The target is a TF-B3 domain-containing protein from Salicaceae, possibly a single domain of it.

Target sequence: MAIFRKKLTSVDILKNLELPNDTRREALPPFQGAREIVIPIMFVEAEMTKVDVHCSCRSGRLEFRKGWIEIASRMNLNAGDVVTLHWEAQGGYKMRVRRSASRA

Starting minibinder sequence: DFLRRQKRILRQFQRNKRRAITRREYRRLISLFFSLRRRFRRFLRGGGDRDEELARAFFELFELFAEVFDDFFDQ

A model of the two together, with the target as the first chain:
Amino acid sequence: MAIFRKKLTSVDILKNLELPNDTRREALPPFQGAREIVIPIMFVEAEMTKVDVHCSCRSGRLEFRKGWIEIASRMNLNAGDVVTLHWEAQGGYKMRVRRSASRA
Amino acid sequence: DFLRRQKRILRQFQRNKRRAITRREYRRLISLFFSLRRRFRRFLRGGGDRDEELARAFFELFELFAEVFDDFFDQ
Repeated sequence: MAIFRKKLTSVDILKNLELPNDTRREALPPFQGAREIVIPIMFVEAEMTKVDVHCSCRSGRLEFRKGWIEIASRMNLNAGDVVTLHWEAQGGYKMRVRRSASRA
Repeated sequence: DFLRRQKRILRQFQRNKRRAITRREYRRLISLFFSLRRRFRRFLRGGGDRDEELARAFFELFELFAEVFDDFFDQ
């Protein structure tokens, strides 16, 4: 089940990832009054890797903060790459990337 | 020593936050960020996950970059 899909901007690469407005918020762990939630995100680099990402809600917008830069670094993400976050019953939260064609 | 040098440079930018940074300084920060990211990826390829202290030093630097960029983008 796809939670969000975003074409990354330069700002997304340098600091926090702002989640799209059409993010399926019901698929994320509930905040239950907390300012942030922790989402264990799985992705494939050389091997399956897990990074805990802190997601906050700021002025009604969701944002990945702590942990995002580690994911961006490990996956070698760049502006123009398209990331998708999925929830899978057997694997939890998984992130995949479609890279822009002229860059690795 | 690379990490210590980068940390010193970033701390200087934080101390000067009362002044708007120039586009040239911003470009330098971006260049330093990607140098750190490239070094971190090399560290990971060398099996560096086992060196927790060095890994934590990398993460501290990434957090410092995030703070510096937040200050810039909030202007």

All structures and effects on binding here are a model's predictions, presumably reasonable but not measured.

## Trial 1: F73M

The binder's F73, in helix 3, rests against the target's V11 and K15. What does the replacement F73M do?

The modelled interaction is essentially unchanged, and the starting design remains the baseline, the best design so far. M73 keeps the contact with V11 but loses K15, while the binder's F33 picks up the target's I13. Methionine seems hydrophobic enough to stand in for the ring.

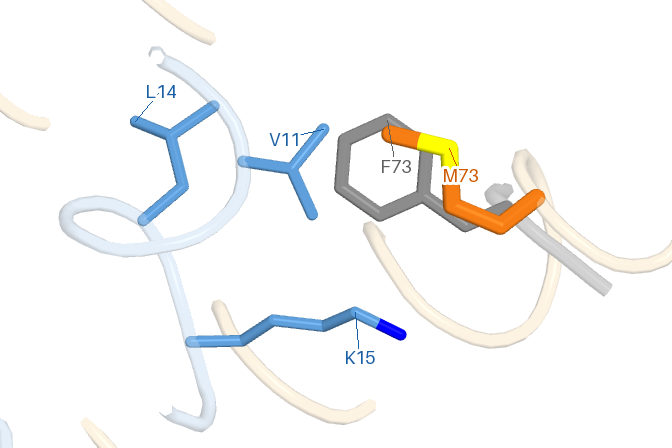
F73M beside the target's V11, L14 and K15, with the old side chain gray, the new one orange and target residues blue. Only one of the repeated predictions is pictured each time, with dashes for its possible hydrogen bonds; only those that persist from model to model count as bonds in the text.

## Trial 2: Y26F+R41Y+F62N

In binder helix 2, Y26 grazes the target's L14, and R41 lies against N76 while hydrogen-bonding to the backbone of S73 and R74. In helix 3, F62 covers the target's I69. How does Y26F+R41Y+F62N fare?

It is predicted to bind far worse and is dropped. The binder can no longer be placed reliably on the target. Losing arginine's backbone hydrogen bonds or putting polar asparagine against isoleucine could be responsible, but the replacements are not tested separately.

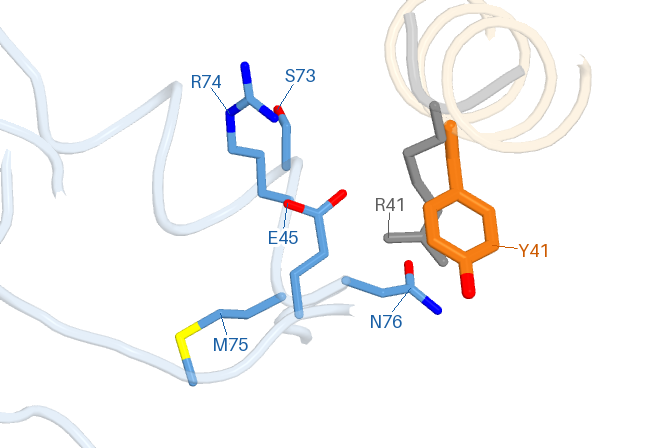
R41Y with the target's E45, S73, R74, M75 and N76.

## Trial 3: F69I

F69, in binder helix 3, leans on the target's L14. Does trading its ring for a branched side chain, F69I, matter?

By the score the two designs are about level, so the baseline stays. I69 lies against the target's K15 instead, and the binder's F33 gains contact with I13. The position apparently tolerates a smaller hydrophobic residue.

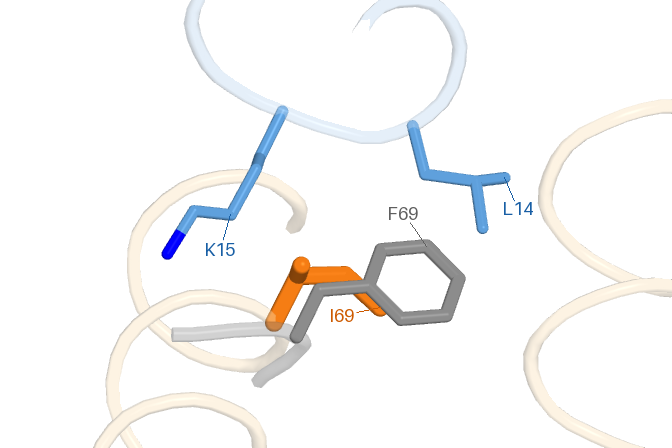
F69I next to the target's L14 and K15.

## Trial 4: R37W+D70W

R37, in binder helix 2, sits against the target's S73 and N76 and hydrogen-bonds to N76 and the backbone of L77. D70, in helix 3, forms a salt bridge with the target's K15. What follows from R37W+D70W?

The modelled interaction gets much weaker, and neither replacement is kept. No dependable bound arrangement emerges. Both charged residues give way to bulky rings that probably cannot reproduce their polar contacts, though this trial alone cannot divide the blame.

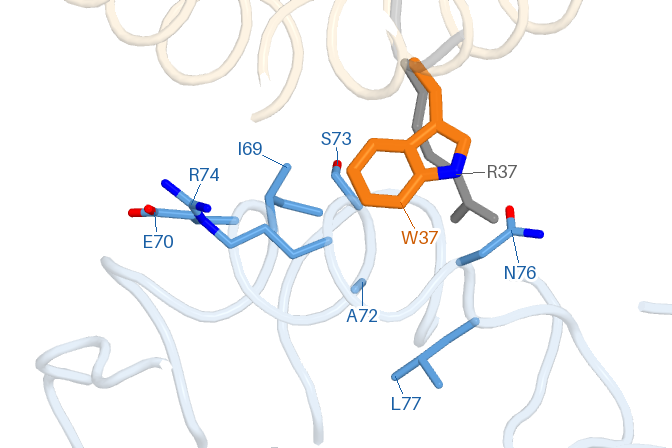
R37W laid onto the baseline's pose, near the target's S73, N76 and L77.

## Trial 5: R37L

What if only the binder's R37 changes, with R37L offering a medium-sized hydrophobic side chain to its target partners S73, N76 and L77?

This variant is expected to be a far weaker binder and is discarded. Its position on the target is uncertain. Leucine's side chain is shorter than arginine's and donates no hydrogen bonds, which suggests that hydrophobic contact alone is not enough here.

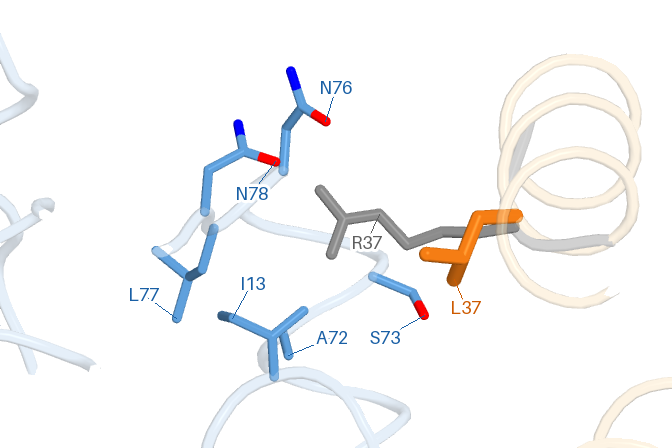
R37L overlaid on the baseline's pose, with the target's S73, N76, L77 and N78.

## Trial 6: R37W

Tryptophan is larger than leucine and has a hydrogen-bond donor. How does R37W do alone, facing the target's S73, N76 and L77, with the binder's D70 intact?

It is far inferior by the score, so R37 stays. Again the model finds no convincing complex. This replacement is therefore sufficient to cause a loss like that in trial 4, probably because a rigid indole cannot mimic arginine's flexible reach and spread of donors.

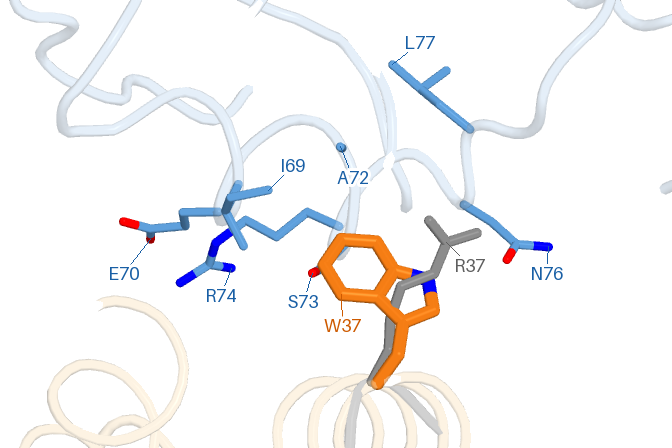
R37W superimposed on the baseline's pose, beside the target's S73, N76 and L77.

## Trial 7: D49E+A55H+D70E

The binder's loop residue D49 makes a salt bridge with the target's R74. In helix 3, A55 has no lasting target contact and D70 pairs with the target's K15. What is the effect of D49E+A55H+D70E?

The design is predicted to bind better and becomes the baseline. E49 keeps the bridge to R74, H55 brushes the target's E70, and the binder's E70 only grazes K15. Elsewhere, the binder's F33, F40 and R41 gain packing against the target's I13, E70 and S73 respectively, while F59 leaves the target's E70. The longer acid at 49 may let helix 2 settle more closely, but no single replacement can be credited.

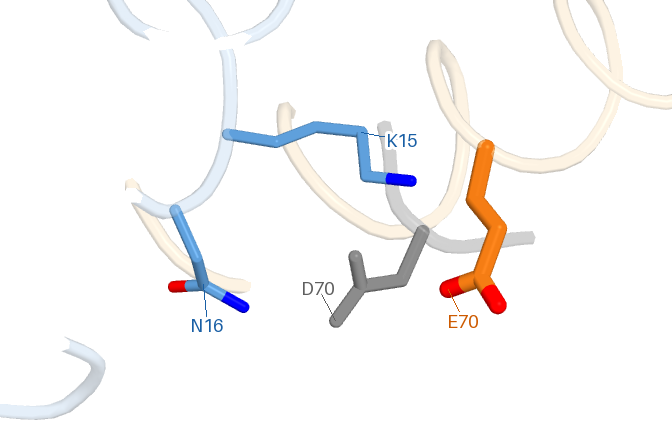
D70E with the target's K15 and N16.

## Trial 8: F40I+L44F+F59M

In binder helix 2, F40 contacts the target's E70 and S73, and L44 meets R74. F59, in helix 3, now rests on the target's I69. How does the hydrophobic reshuffle F40I+L44F+F59M turn out?

The modelled interaction gets weaker, and the baseline holds. I40 hardly reaches S73, F44 stays on R74, and M59 shifts to the target's E70, which also gains a hydrogen bond from the binder's H55. However, the binder's R37 loses a hydrogen bond to the target's N78, and R41 loses its bond to the S73 backbone. The altered shapes may disturb the seating of both arginines.

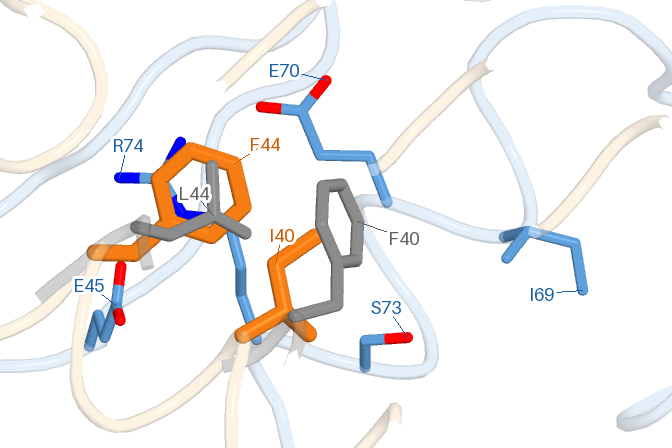
L44F and F40I near the target's I69, E70, S73 and R74.

## Trial 9: L44Q

The binder's L44 lies along a charged target residue, R74. What happens with a polar side chain there, L44Q?

Predicted binding is much worse, so leucine is retained. There is no trustworthy complex from which to read new contacts. Leucine probably covers the hydrocarbon stretch of the arginine, a role that glutamine's amide suits poorly.

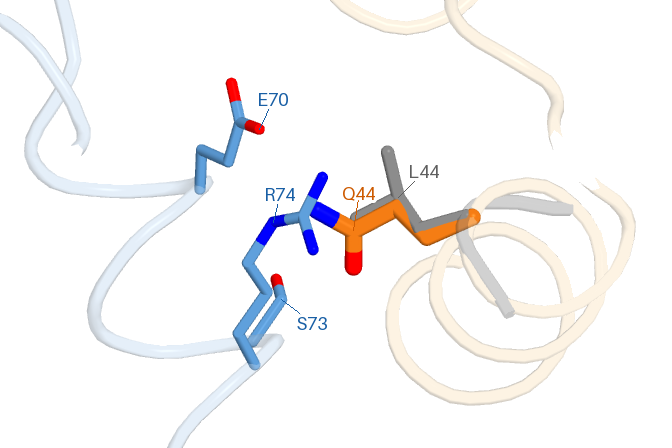
L44Q laid onto the baseline's pose, with the target's E70, S73 and R74.

## Trial 10: F33Q

F33, in binder helix 2, touches the target's I13, L14 and I69. Where does F33Q leave the design?

It falls far below the baseline by the score and is set aside. The model cannot settle on how it docks. A phenyl ring spanning these aliphatic side chains likely forms a hydrophobic centre that the smaller, polar glutamine cannot supply.

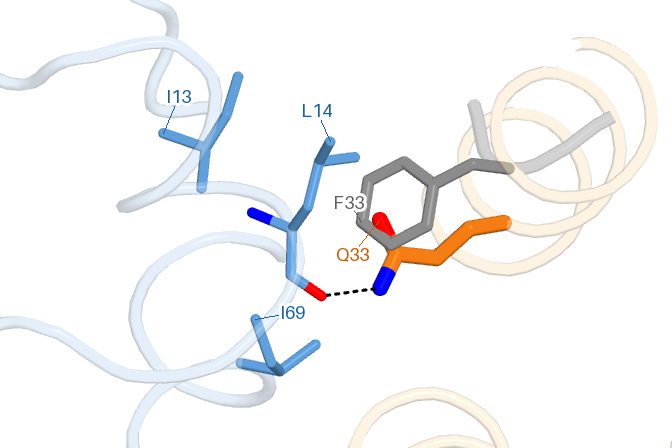
F33Q facing the target's I13, L14 and I69.

## Trial 11: R37W+F69W

The binder's R37 now rests on the target's S73 and hydrogen-bonds to N76, N78 and the L77 backbone. The binder's F69 contacts the target's L14. What does R37W+F69W give on this baseline?

The result is expected to be a much weaker binder and is not carried forward. Its placement is unreliable. Since R37W alone has a similar effect on the starting design, it is the likely cause, and little can be learned about F69W.

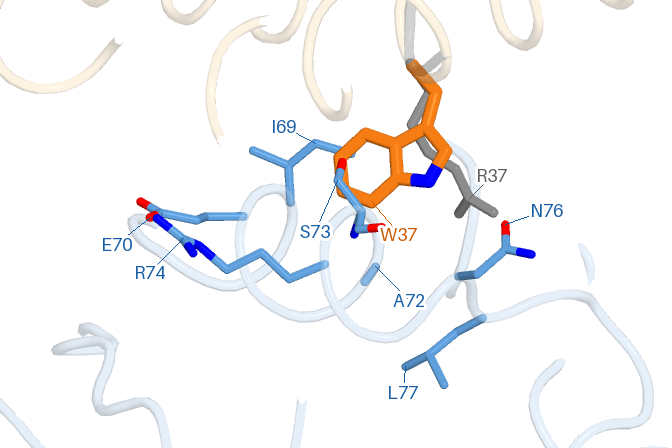
R37W overlaid on the baseline's pose, among the target's I69, S73, N76 and L77.

## Trial 12: R45H+E70Q

R45, in binder helix 2, lightly touches the target's E45, and the binder's E70 skims the target's K15. Does R45H+E70Q shift the prediction?

It does: the modelled interaction gets weaker, and both replacements are dropped. H45 has no lasting target contact, although Q70 both hydrogen-bonds to K15 and lies against it. The binder's F59 moves from the target's I69 to K66. Each replacement removes a charge near an opposite one, which may cost more than the new hydrogen bond returns.

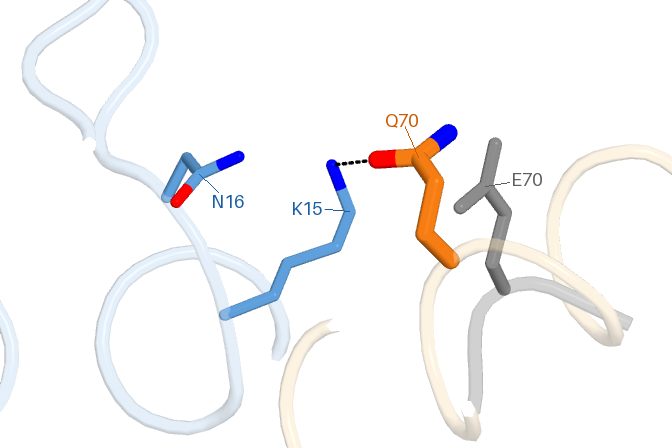
The binder's E70Q beside the target's K15 and N16.

## Trial 13: I30F+E49Y

I30, in binder helix 2, sits on the target's L14, and the binder's E49 forms the salt bridge to R74. How do two aromatic residues, I30F+E49Y, compare?

They are inferior by the score, leaving the baseline in place. F30 only grazes L14, while Y49 hydrogen-bonds to the target's E70 and R74. The binder's E63 gains a salt bridge with the target's K15, but R41 loses its packing on N76 and its bond to the S73 backbone. A poorly fitting ring at 30, the lost charge at 49, or both may outweigh the added contacts.

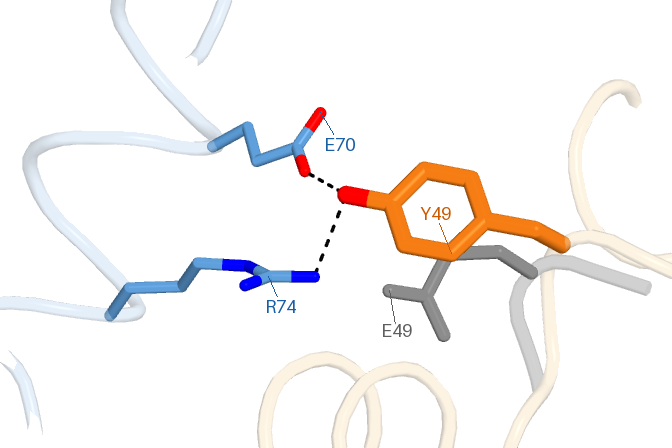
E49Y with the target's E70 and R74.

## Trial 14: I30S+R37I+E49Y

The binder's I30 meets the target's L14, R37 engages S73 and the N76 to N78 loop, and E49 pairs with R74. What comes of I30S+R37I+E49Y?

The variant is predicted to bind far worse and is rejected. No credible bound structure results. Losing R37 is a plausible main cause, as with leucine and tryptophan there, though giving up the hydrophobic residue at 30 and the acid at 49 may contribute.

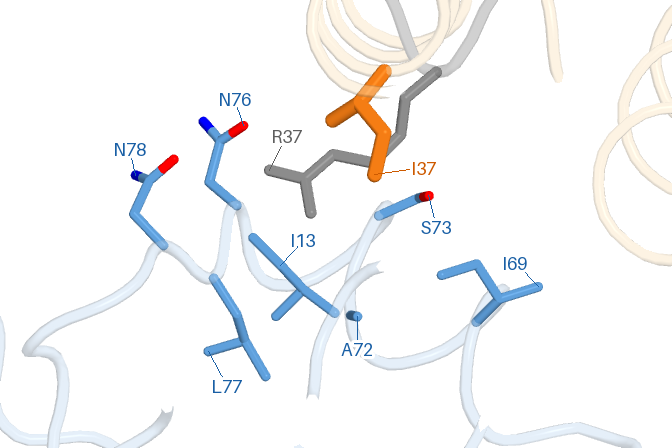
R37I near the target's S73, N76, L77 and N78.

## Trial 15: Q6V

Q6 lies in binder helix 1 and makes no consistent contact with the target. What does Q6V do?

The modelled interaction gets stronger, and V6 joins the baseline. Valine makes no consistent target contact either, so the contacts do not explain the gain. An indirect effect on the binder's own helices is possible.

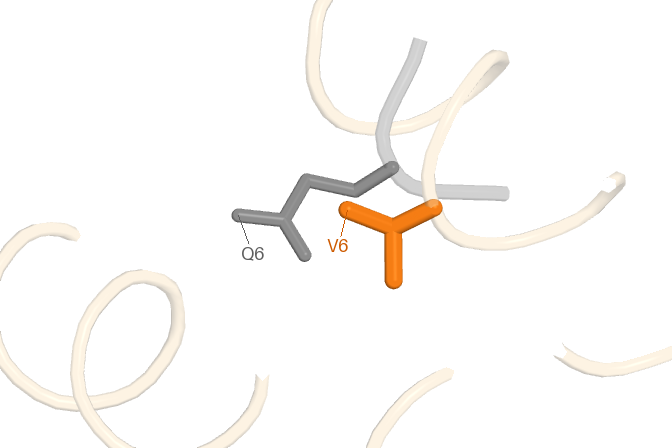
Q6V, with no target residue close enough to be drawn.

## Trial 16: E70A

In the current baseline, the binder's E70 lies against the target's K15. How does trimming it with E70A affect the design?

Predicted binding is about the same, and glutamate stays. A70 scarcely reaches K15, and the binder's F40 loses contact with the target's E70. An acid at binder position 70 thus seems dispensable, which points tentatively to R45H as the costly part of trial 12.

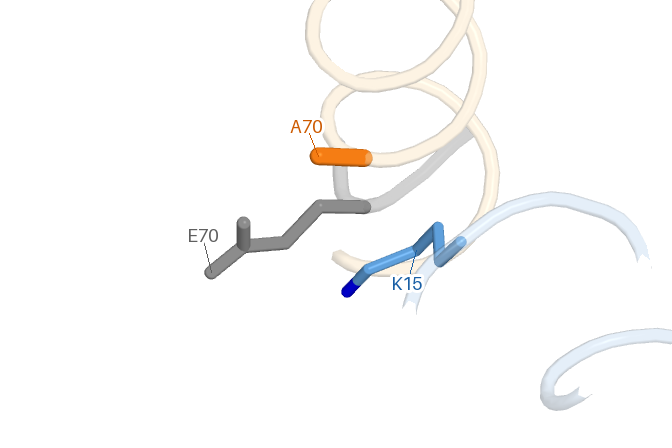
The binder's E70A next to the target's K15.

## Trial 17: I30V

The binder's I30 presses on the target's L14. What is the result of shortening it by one carbon with I30V?

The design is superior by the score and becomes the baseline. V30 touches L14 only lightly, so added contact does not account for the gain. Valine may preserve hydrophobic character with less crowding, which would fit the weaker predictions for the variants carrying phenylalanine or serine, although both have other replacements too.

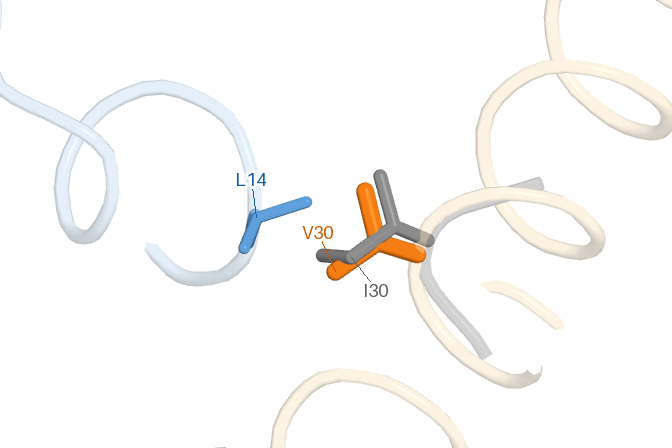
I30V beside the target's L14.

## Trial 18: F13Y+F59L

F13, in binder helix 1, has no stable target contact, while F59 in helix 3 rests on the target's I69. How does F13Y+F59L fare?

It is expected to be a stronger binder, and both replacements are kept. Y13 still has no stable contact and L59 just brushes I69, but the binder's F69 and F73 gain packing against the target's K15. A smaller residue at 59 might let helix 3 sit more snugly, though its effect cannot be separated from that of F13Y.

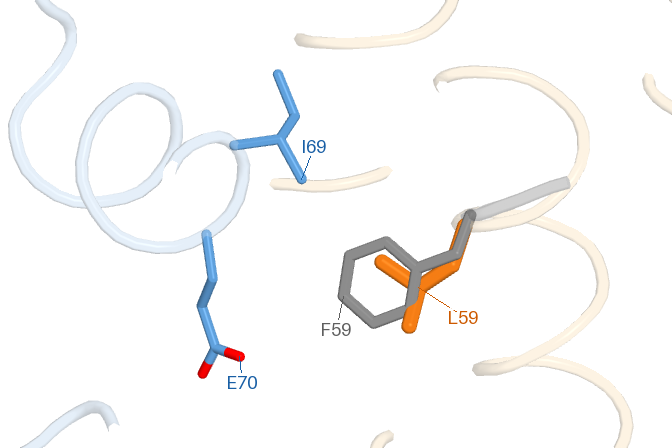
F59L with the target's I69 and E70.

## The best design and what the target favors

The design from trial 18 is the best overall. It carries Q6V+F13Y+I30V+D49E+A55H+F59L+D70E, has a confidently modelled interface, and is predicted to bind far better than the start.

Final sequence: DFLRRVKRILRQYQRNKRRAITRREYRRLVSLFFSLRRRFRRFLRGGGERDEELHRAFLELFELFAEVFEDFFDQ

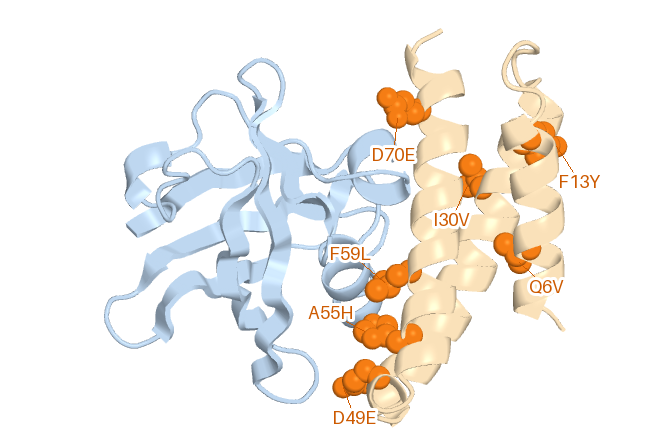
The whole final complex, with the target pale blue, the binder pale orange and the side chains that differ from the start as orange spheres.

The predictions favor a binder whose helix 2 combines hydrophobic packing with long hydrogen-bond donors. The clearest preferences, each isolated by a single replacement, are arginine at 37 for the target's N76 and L77 backbone, phenylalanine at 33 for its I13, L14 and I69, and leucine at 44 alongside its R74. With less certainty, they favor keeping the binder's R41 for the target's S73 and R74 backbone, R45 for a salt bridge to the target's E45, and an acid at 49 for R74.

Around this core, the binder's Y26, V30 and F34 cover the target's I13 and L14, F62 meets its I69, and F69 and F73 lie over the patch formed by its V11, L14 and K15. Binder positions 69 and 73 tolerate isoleucine and methionine respectively, and 70 appears not to need a charge. Modest hydrophobic side chains are favored at 30 and perhaps 59. The predictions argue against replacing R37 with a hydrophobic or aromatic residue, putting a polar residue such as glutamine at 33 or 44, and accepting new hydrogen bonds at the expense of those made by R37 and R41.